# Side-chain replacements in a nanobody against an antibiotic biosynthesis monooxygenase

The target was an antibiotic biosynthesis monooxygenase from Campylobacterales.

Target sequence: MEITKKVVFIAKDDCVQELKDLLITMVAASRAEAGCSLYNIYQLTEKPTEFTVLETWENADFLKAHGQSDHYNHYKANFEQYTADKYKDDMTILA

Starting nanobody, numbered sequentially along the chain: QVQLVESGGGLVQAGGSLRLSCAASGSISNILAMGWYRQAPGKERELVAAITSYGLALYADSVKGRFTISRDNAKNTVYLQMNSLKPEDTAVYYCNFLVLEEVGGGTDYDDYWGKGTPVTVSS

Folding the sequences together gives this model.
Amino acid sequence: MEITKKVVFIAKDDCVQELKDLLITMVAASRAEAGCSLYNIYQLTEKPTEFTVLETWENADFLKAHGQSDHYNHYKANFEQYTADKYKDDMTILA
Amino acid sequence: QVQLVESGGGLVQAGGSLRLSCAASGSISNILAMGWYRQAPGKERELVAAITSYGLALYADSVKGRFTISRDNAKNTVYLQMNSLKPEDTAVYYCNFLVLEEVGGGTDYDDYWGKGTPVTVSS
């Protein structure tokens, strides 16, 4: 079944551009993966240190493959140095 | 209407080099990232390299150390220098621009794709 996630990143105060840049590397590559039906990144207008990723995968196998991708591994190896806090929520698509 | 045009593909012997270019055919602003993808027959399209507007580059593991992505912001052009080519690099290579556009009182991302340039590496 489809899996939708919201992932929130809070950048360290002096790393906003670095985190933004890193997360941008994920967008086109993730959208190009089989089974990716949504991959968008947002920066909060009033809180520019805060970013939200919304992603939808057609099933758990495609999400697993995403977690094994080169772009995911690059992101995973680098994001903590720029990130003050991170949390995730699983979501159900209503419309 | 913006179109992306790839060039520089062709036939090359293993161990050789090619330089791919991709430019937009119209006015385009707010480019967040540029990238190269490839698709071999019977395989899924895969990332080769991407570069952001601030110069952060990402490479697939299979091309690290052999390929270099670069960009010319004044020309809205992305390049891929491909060295030490292997038969496994044979594919159609596509460029991609990730653009931030204002839509209906907000912002959204839009992907622009080229039509592809074939690269064949003979043994």

All structures and binding effects were computed rather than measured, and may be mistaken.

## 1. Leu58Ile and Asp108Arg

With Leu58Ile and Asp108Arg included, the binder was predicted to outbind the starting design. In CDR2, Ile58 kept the leucine's contacts with target His71 and His74 and also reached Thr25. In CDR3, Asp108 had only grazed target Asn40, and Arg108 found no stable partner. A better fit of the β-branched isoleucine was a plausible cause, but neither replacement was tested alone. Both were carried forward into the parent, the best design so far.

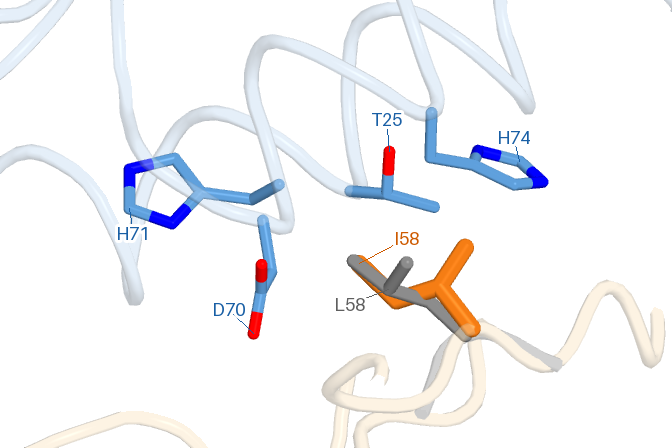
Leu58Ile beside target Thr25, His71 and His74, with the old side chain gray, the new one orange and target residues blue. The close-ups each come from a single predicted structure, whose polar contacts are dashed; the description keeps to bonds found in a majority of the models.

## 2. Ala33Leu

The Ala33Leu variant showed greatly reduced predicted binding and was discarded. Ala33, in CDR1, had lightly touched target Ile24, whereas the leucine variant could not be placed reliably on the target. The light contact may have reflected a narrow gap with room for little more than a methyl group.

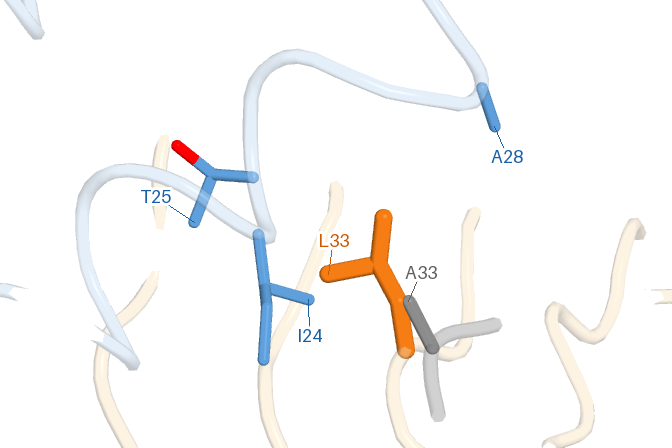
Ala33Leu near target Ile24, Thr25 and Ala28.

## 3. Leu98His

Once Leu98His was introduced, the nanobody became a much weaker binder in the prediction. Leu98 in CDR3 had rested against target Val27, and histidine left no well-defined complex. A rigid, polar imidazole was probably a poor partner for valine's hydrocarbon surface. Leu98 was kept.

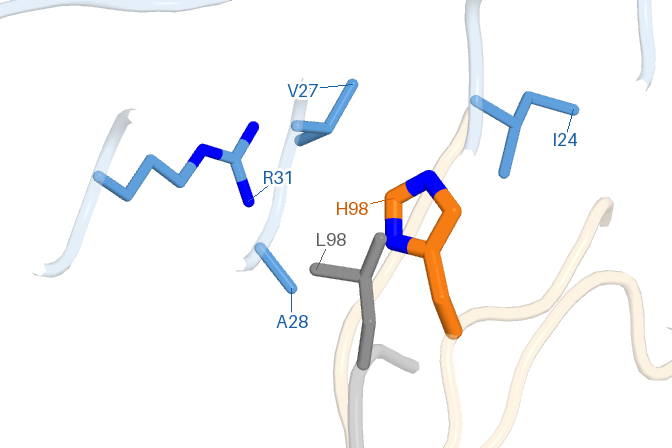
Leu98His with target Ile24, Val27, Ala28 and Arg31.

## 4. Leu56Val

Introducing Leu56Val brought a decline in predicted binding. Leu56 in CDR2 had spanned target Asp21, Leu22 and Thr25, but valine reached only Asp21, and binder Thr52 lost its hydrogen bond to that aspartate. A new contact between binder Tyr109 and target Val27 evidently did not compensate. Valine appeared too short to cover this stretch of helix, and the parent stood.

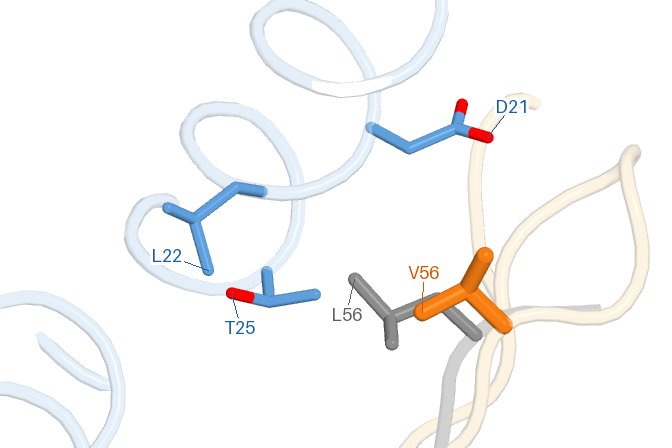
Leu56Val beside target Asp21, Leu22 and Thr25.

## 5. Tyr54Arg

As long as it included Tyr54Arg, the binder was expected to outbind the parent. Arginine preserved this CDR2 position's contacts with target Gln17 and Asp21 and added a salt bridge to Glu18. A long, positively charged side chain plausibly suited this acidic part of the helix. Arg54 was carried forward.

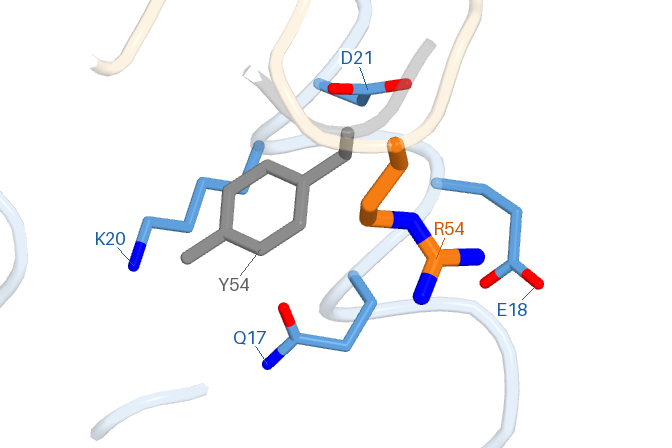
Tyr54Arg with target Gln17, Glu18, Lys20 and Asp21.

## 6. Asp111Glu

The Asp111Glu variant showed essentially unchanged predicted binding. Either acid at this CDR3 position formed a salt bridge with target Arg31, which may explain the similarity. Binder Leu56 gained a contact with target His74, and binder Tyr109 a hydrogen bond to the backbone of target Ile41, without evident benefit. The parent retained Asp111.

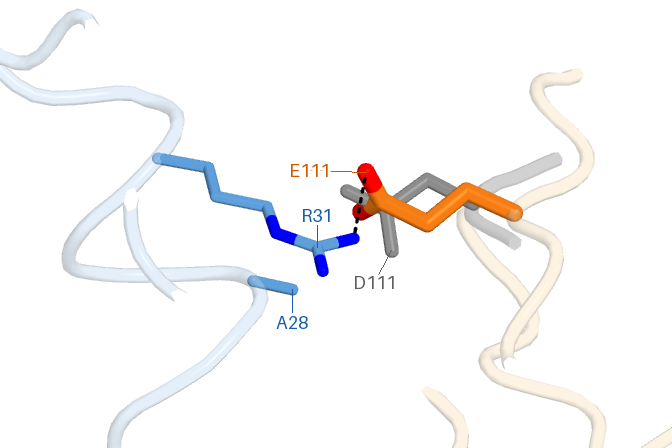
Asp111Glu near target Ala28 and Arg31.

## 7. Thr52Tyr and Asn96Phe

Once Thr52Tyr and Asn96Phe were introduced, modelled binding became far weaker. Thr52 in CDR2 had touched and hydrogen-bonded to target Asp21, while Asn96 in CDR3 had just brushed target Ala28. The variant had no dependable binding geometry. Either aromatic ring could have crowded the target helix, but their effects were not separated, and both were dropped.

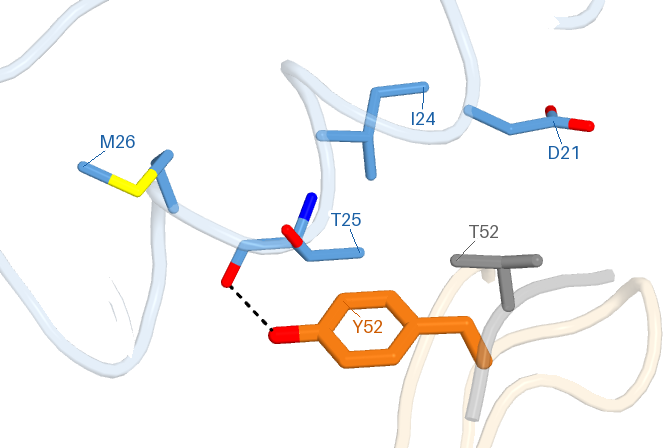
Thr52Tyr with target Asp21, Ile24, Thr25 and Met26.

## 8. Ile58Leu and Asp111Trp

Introducing Ile58Leu and Asp111Trp produced a steep decline in predicted binding. In the parent, Ile58 had met target Thr25, His71 and His74, and Asp111 had paired with target Arg31; the variant's contacts could not be established. Because the starting design had accommodated Leu58, the exchange of an acid for a bulky indole was the likelier cause, though it was not isolated. Neither replacement was kept.

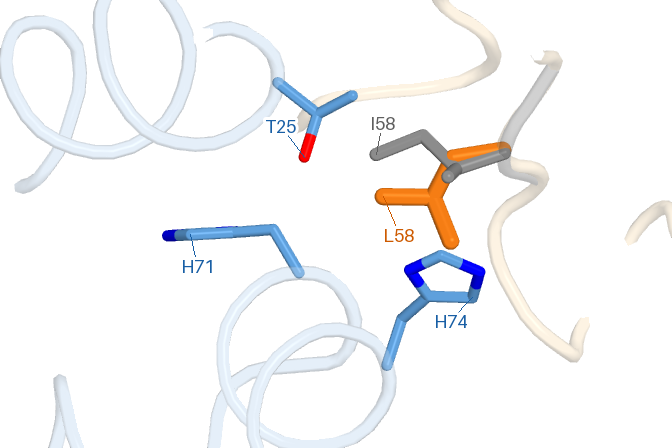
Ile58Leu, with the variant superimposed on the bound parent, beside target Thr25, His71 and His74.

## 9. Leu98Ile and Asp111Pro

With Leu98Ile and Asp111Pro included, the binder was predicted to underperform the parent by a wide margin. These CDR3 positions had supplied a nonpolar contact with target Val27 and a salt bridge to target Arg31, respectively, and no convincing complex remained. Proline removed the charge and restricted the backbone, while isoleucine moved the side-chain branch. Either could have been responsible, and the parent was unchanged.

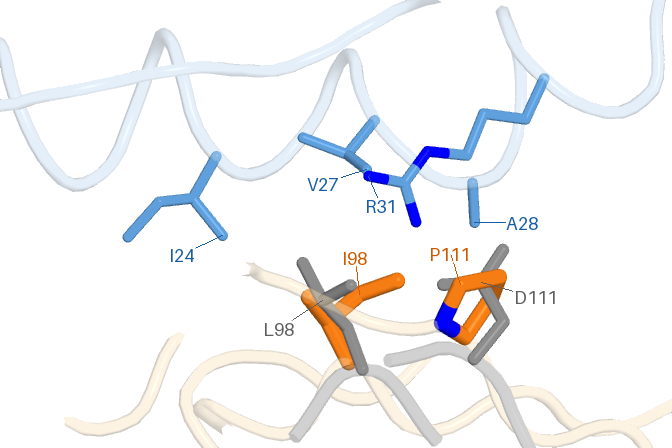
Leu98Ile and Asp111Pro with target Ile24, Val27, Ala28 and Arg31.

## 10. Tyr109Asp

The Tyr109Asp variant showed improved predicted binding and became the parent. Tyr109 in CDR3 had leaned on target Ile41, whereas aspartate joined binder Asp111 in pairing with target Arg31. Elsewhere, binder Arg54 lost contact with target Gln17. The gain could have come from the added charge pairing, from removing the large ring, or from both.

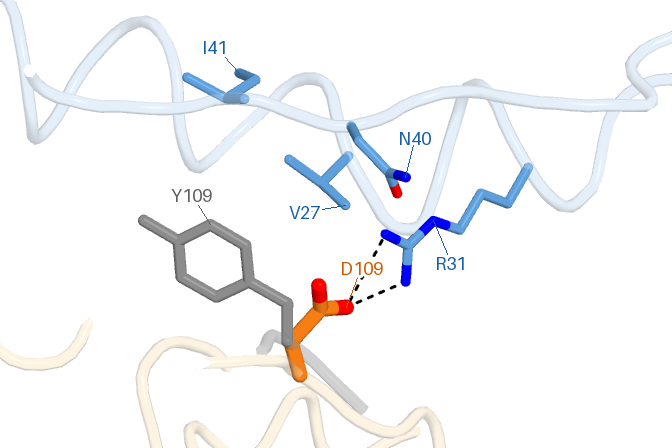
Tyr109Asp near target Val27, Arg31, Asn40 and Ile41.

## 11. Asp109Pro

Once Asp109Pro was introduced, predicted binding became neither appreciably tighter nor weaker. Proline gave up the salt bridge to target Arg31 and made no lasting contact of its own. This suggested that the previous gain owed more to removing tyrosine than to the bridge, although proline might have compensated by stiffening the loop. Asp109 stayed.

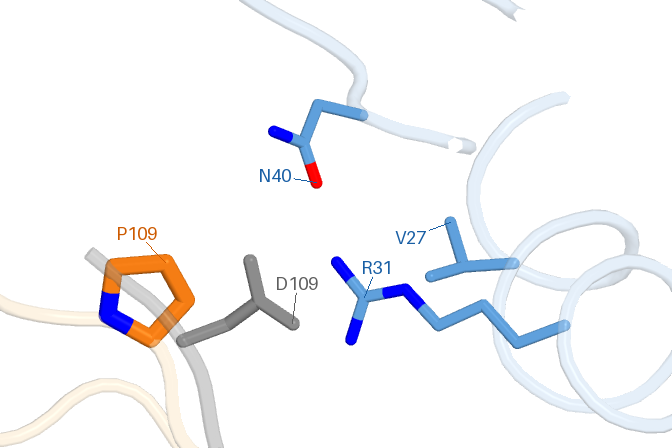
Asp109Pro with target Val27, Arg31 and Asn40.

## 12. Asp111Arg

Introducing Asp111Arg led to a decline in computed binding. The salt bridge to target Arg31 disappeared, and the new arginine had no consistent partner. Binder framework residue Tyr37 lost its packing against target Ala28 and Ala29, and its hydrogen bond moved from the backbone of Ala29 to that of Ala28, while binder Arg54 regained target Gln17. Reversing the charge thus seemed to unsettle the neighbouring interface too. The replacement was rejected.

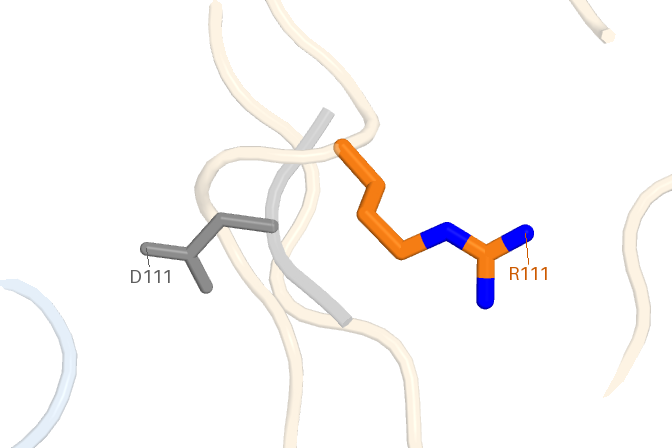
Asp111Arg, with the parent superimposed on the bound variant and no target residue near enough to draw.

## 13. Ile58Thr

With Ile58Thr included, the binder was expected to fall far short of the parent. Ile58 had lain against target Thr25, His71 and His74, but the variant adopted no trustworthy position. Threonine is also β-branched, though smaller and polar, so branching alone was apparently insufficient without nonpolar bulk. Ile58 was retained.

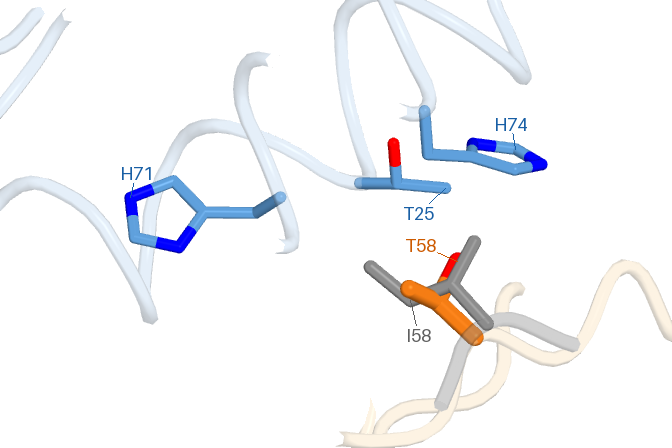
Ile58Thr beside target Thr25, His71 and His74.

## 14. Arg54Trp

The Arg54Trp variant showed sharply reduced predicted binding and was set aside. In this parent, Arg54 touched target Asp21, without its earlier salt bridge to target Glu18. Tryptophan gave no reliable complex. Since uncharged tyrosine had been accommodated here, the broad indole may have mattered as well as the lost charge.

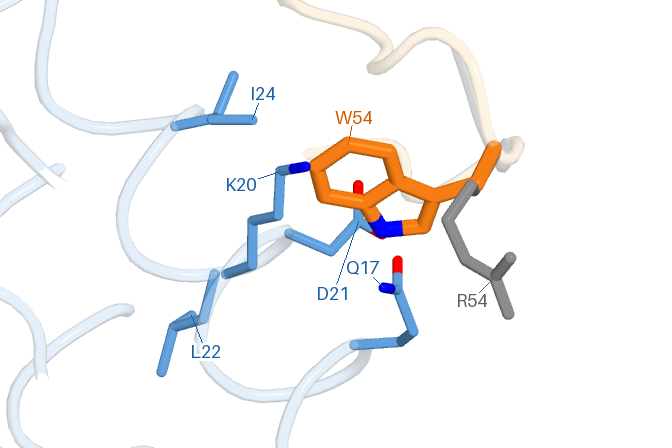
Arg54Trp, with the variant overlaid on the bound parent, near target Gln17, Lys20 and Asp21.

## 15. Thr52Lys

Once Thr52Lys was introduced, the nanobody became a far weaker predicted binder. Thr52 had hydrogen-bonded to target Asp21, and although lysine could in principle pair with that acid, no clear binding arrangement emerged. The site probably lacked room for a large side chain, consistent with the step that included Thr52Tyr. Threonine remained.

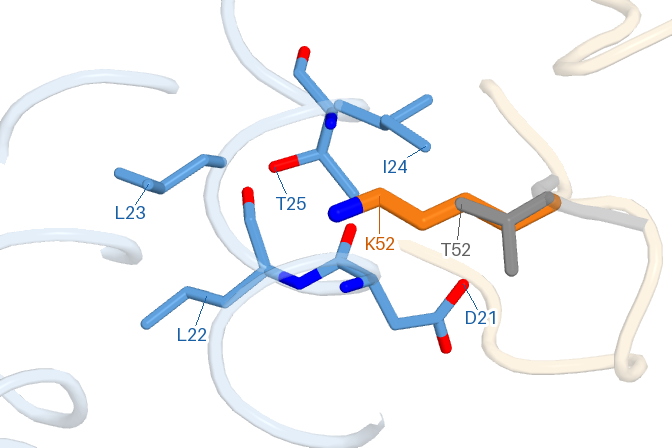
Thr52Lys, with the variant overlaid on the bound parent, near target Asp21, Ile24 and Thr25.

## 16. Ile58Ser

Introducing Ile58Ser gave a large decline in predicted binding. Isoleucine had linked target Thr25 with His71 and His74, whereas the serine variant's placement was uncertain. As with threonine, a small hydroxyl-bearing side chain presumably left that space underfilled. The parent was kept.

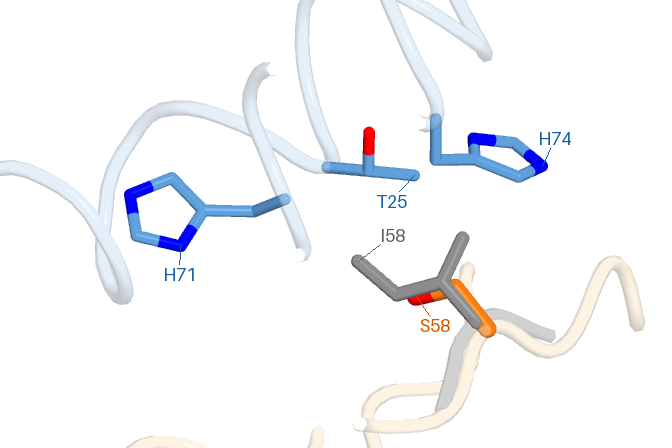
Ile58Ser, with the variant superimposed on the bound parent, beside target Thr25, His71 and His74.

## 17. Asp111Glu

With Asp111Glu included, the binder was now predicted to outbind the parent, and the replacement was kept. Glutamate preserved the aspartate's salt bridge to target Arg31, so the contacts did not explain the gain. The same replacement had been neutral in step 6, when position 109 held tyrosine. The longer acid may have shared target Arg31 more comfortably with binder Asp109.

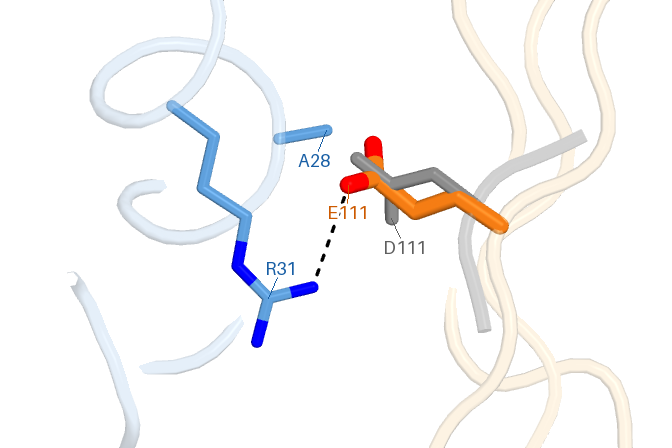
Asp111Glu with target Ala28 and Arg31.

## Final design and target preferences

The best design combined Tyr54Arg, Leu58Ile, Asp108Arg, Tyr109Asp and Asp111Glu. It was predicted to bind far better than the starting nanobody, with a confidently modelled interface.

Final sequence: QVQLVESGGGLVQAGGSLRLSCAASGSISNILAMGWYRQAPGKERELVAAITSRGLAIYADSVKGRFTISRDNAKNTVYLQMNSLKPEDTAVYYCNFLVLEEVGGGTRDDEYWGKGTPVTVSS

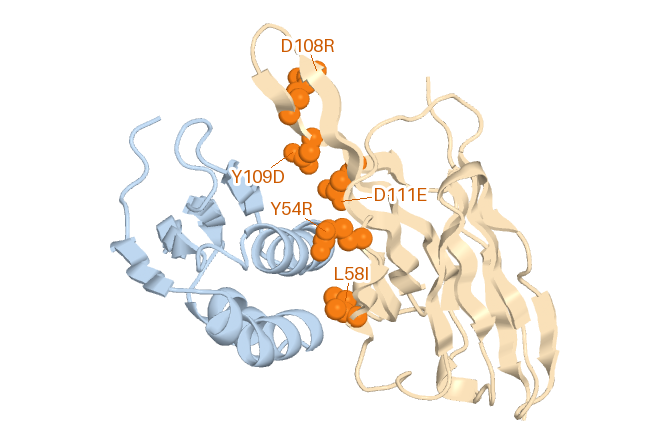
The final complex, with the target pale blue, the binder pale orange and side chains that differ from the start as orange spheres.

The predictions favored aliphatic side chains of matching size against the target's helices: binder Leu56 over target Asp21, Leu22 and Thr25, binder Ile58 against target Thr25 and His74, and binder Leu98 on target Val27. Binder Leu32, Tyr37, Leu47 and Asp61 also contacted the target but were never varied.

Around these, the predictions favored a small hydrogen-bonding threonine at binder position 52 and arginine at 54, both beside target Asp21. They also favored an acid at binder position 111 facing target Arg31, preferably glutamate once binder Asp109 was present. Position 109 was more permissive, accepting proline about as well as aspartate.

The predictions argued against added bulk at binder positions 33 and 52, tryptophan at 54, shortening at 56, polar residues at 58 and 98, and loss of the negative charge at 111.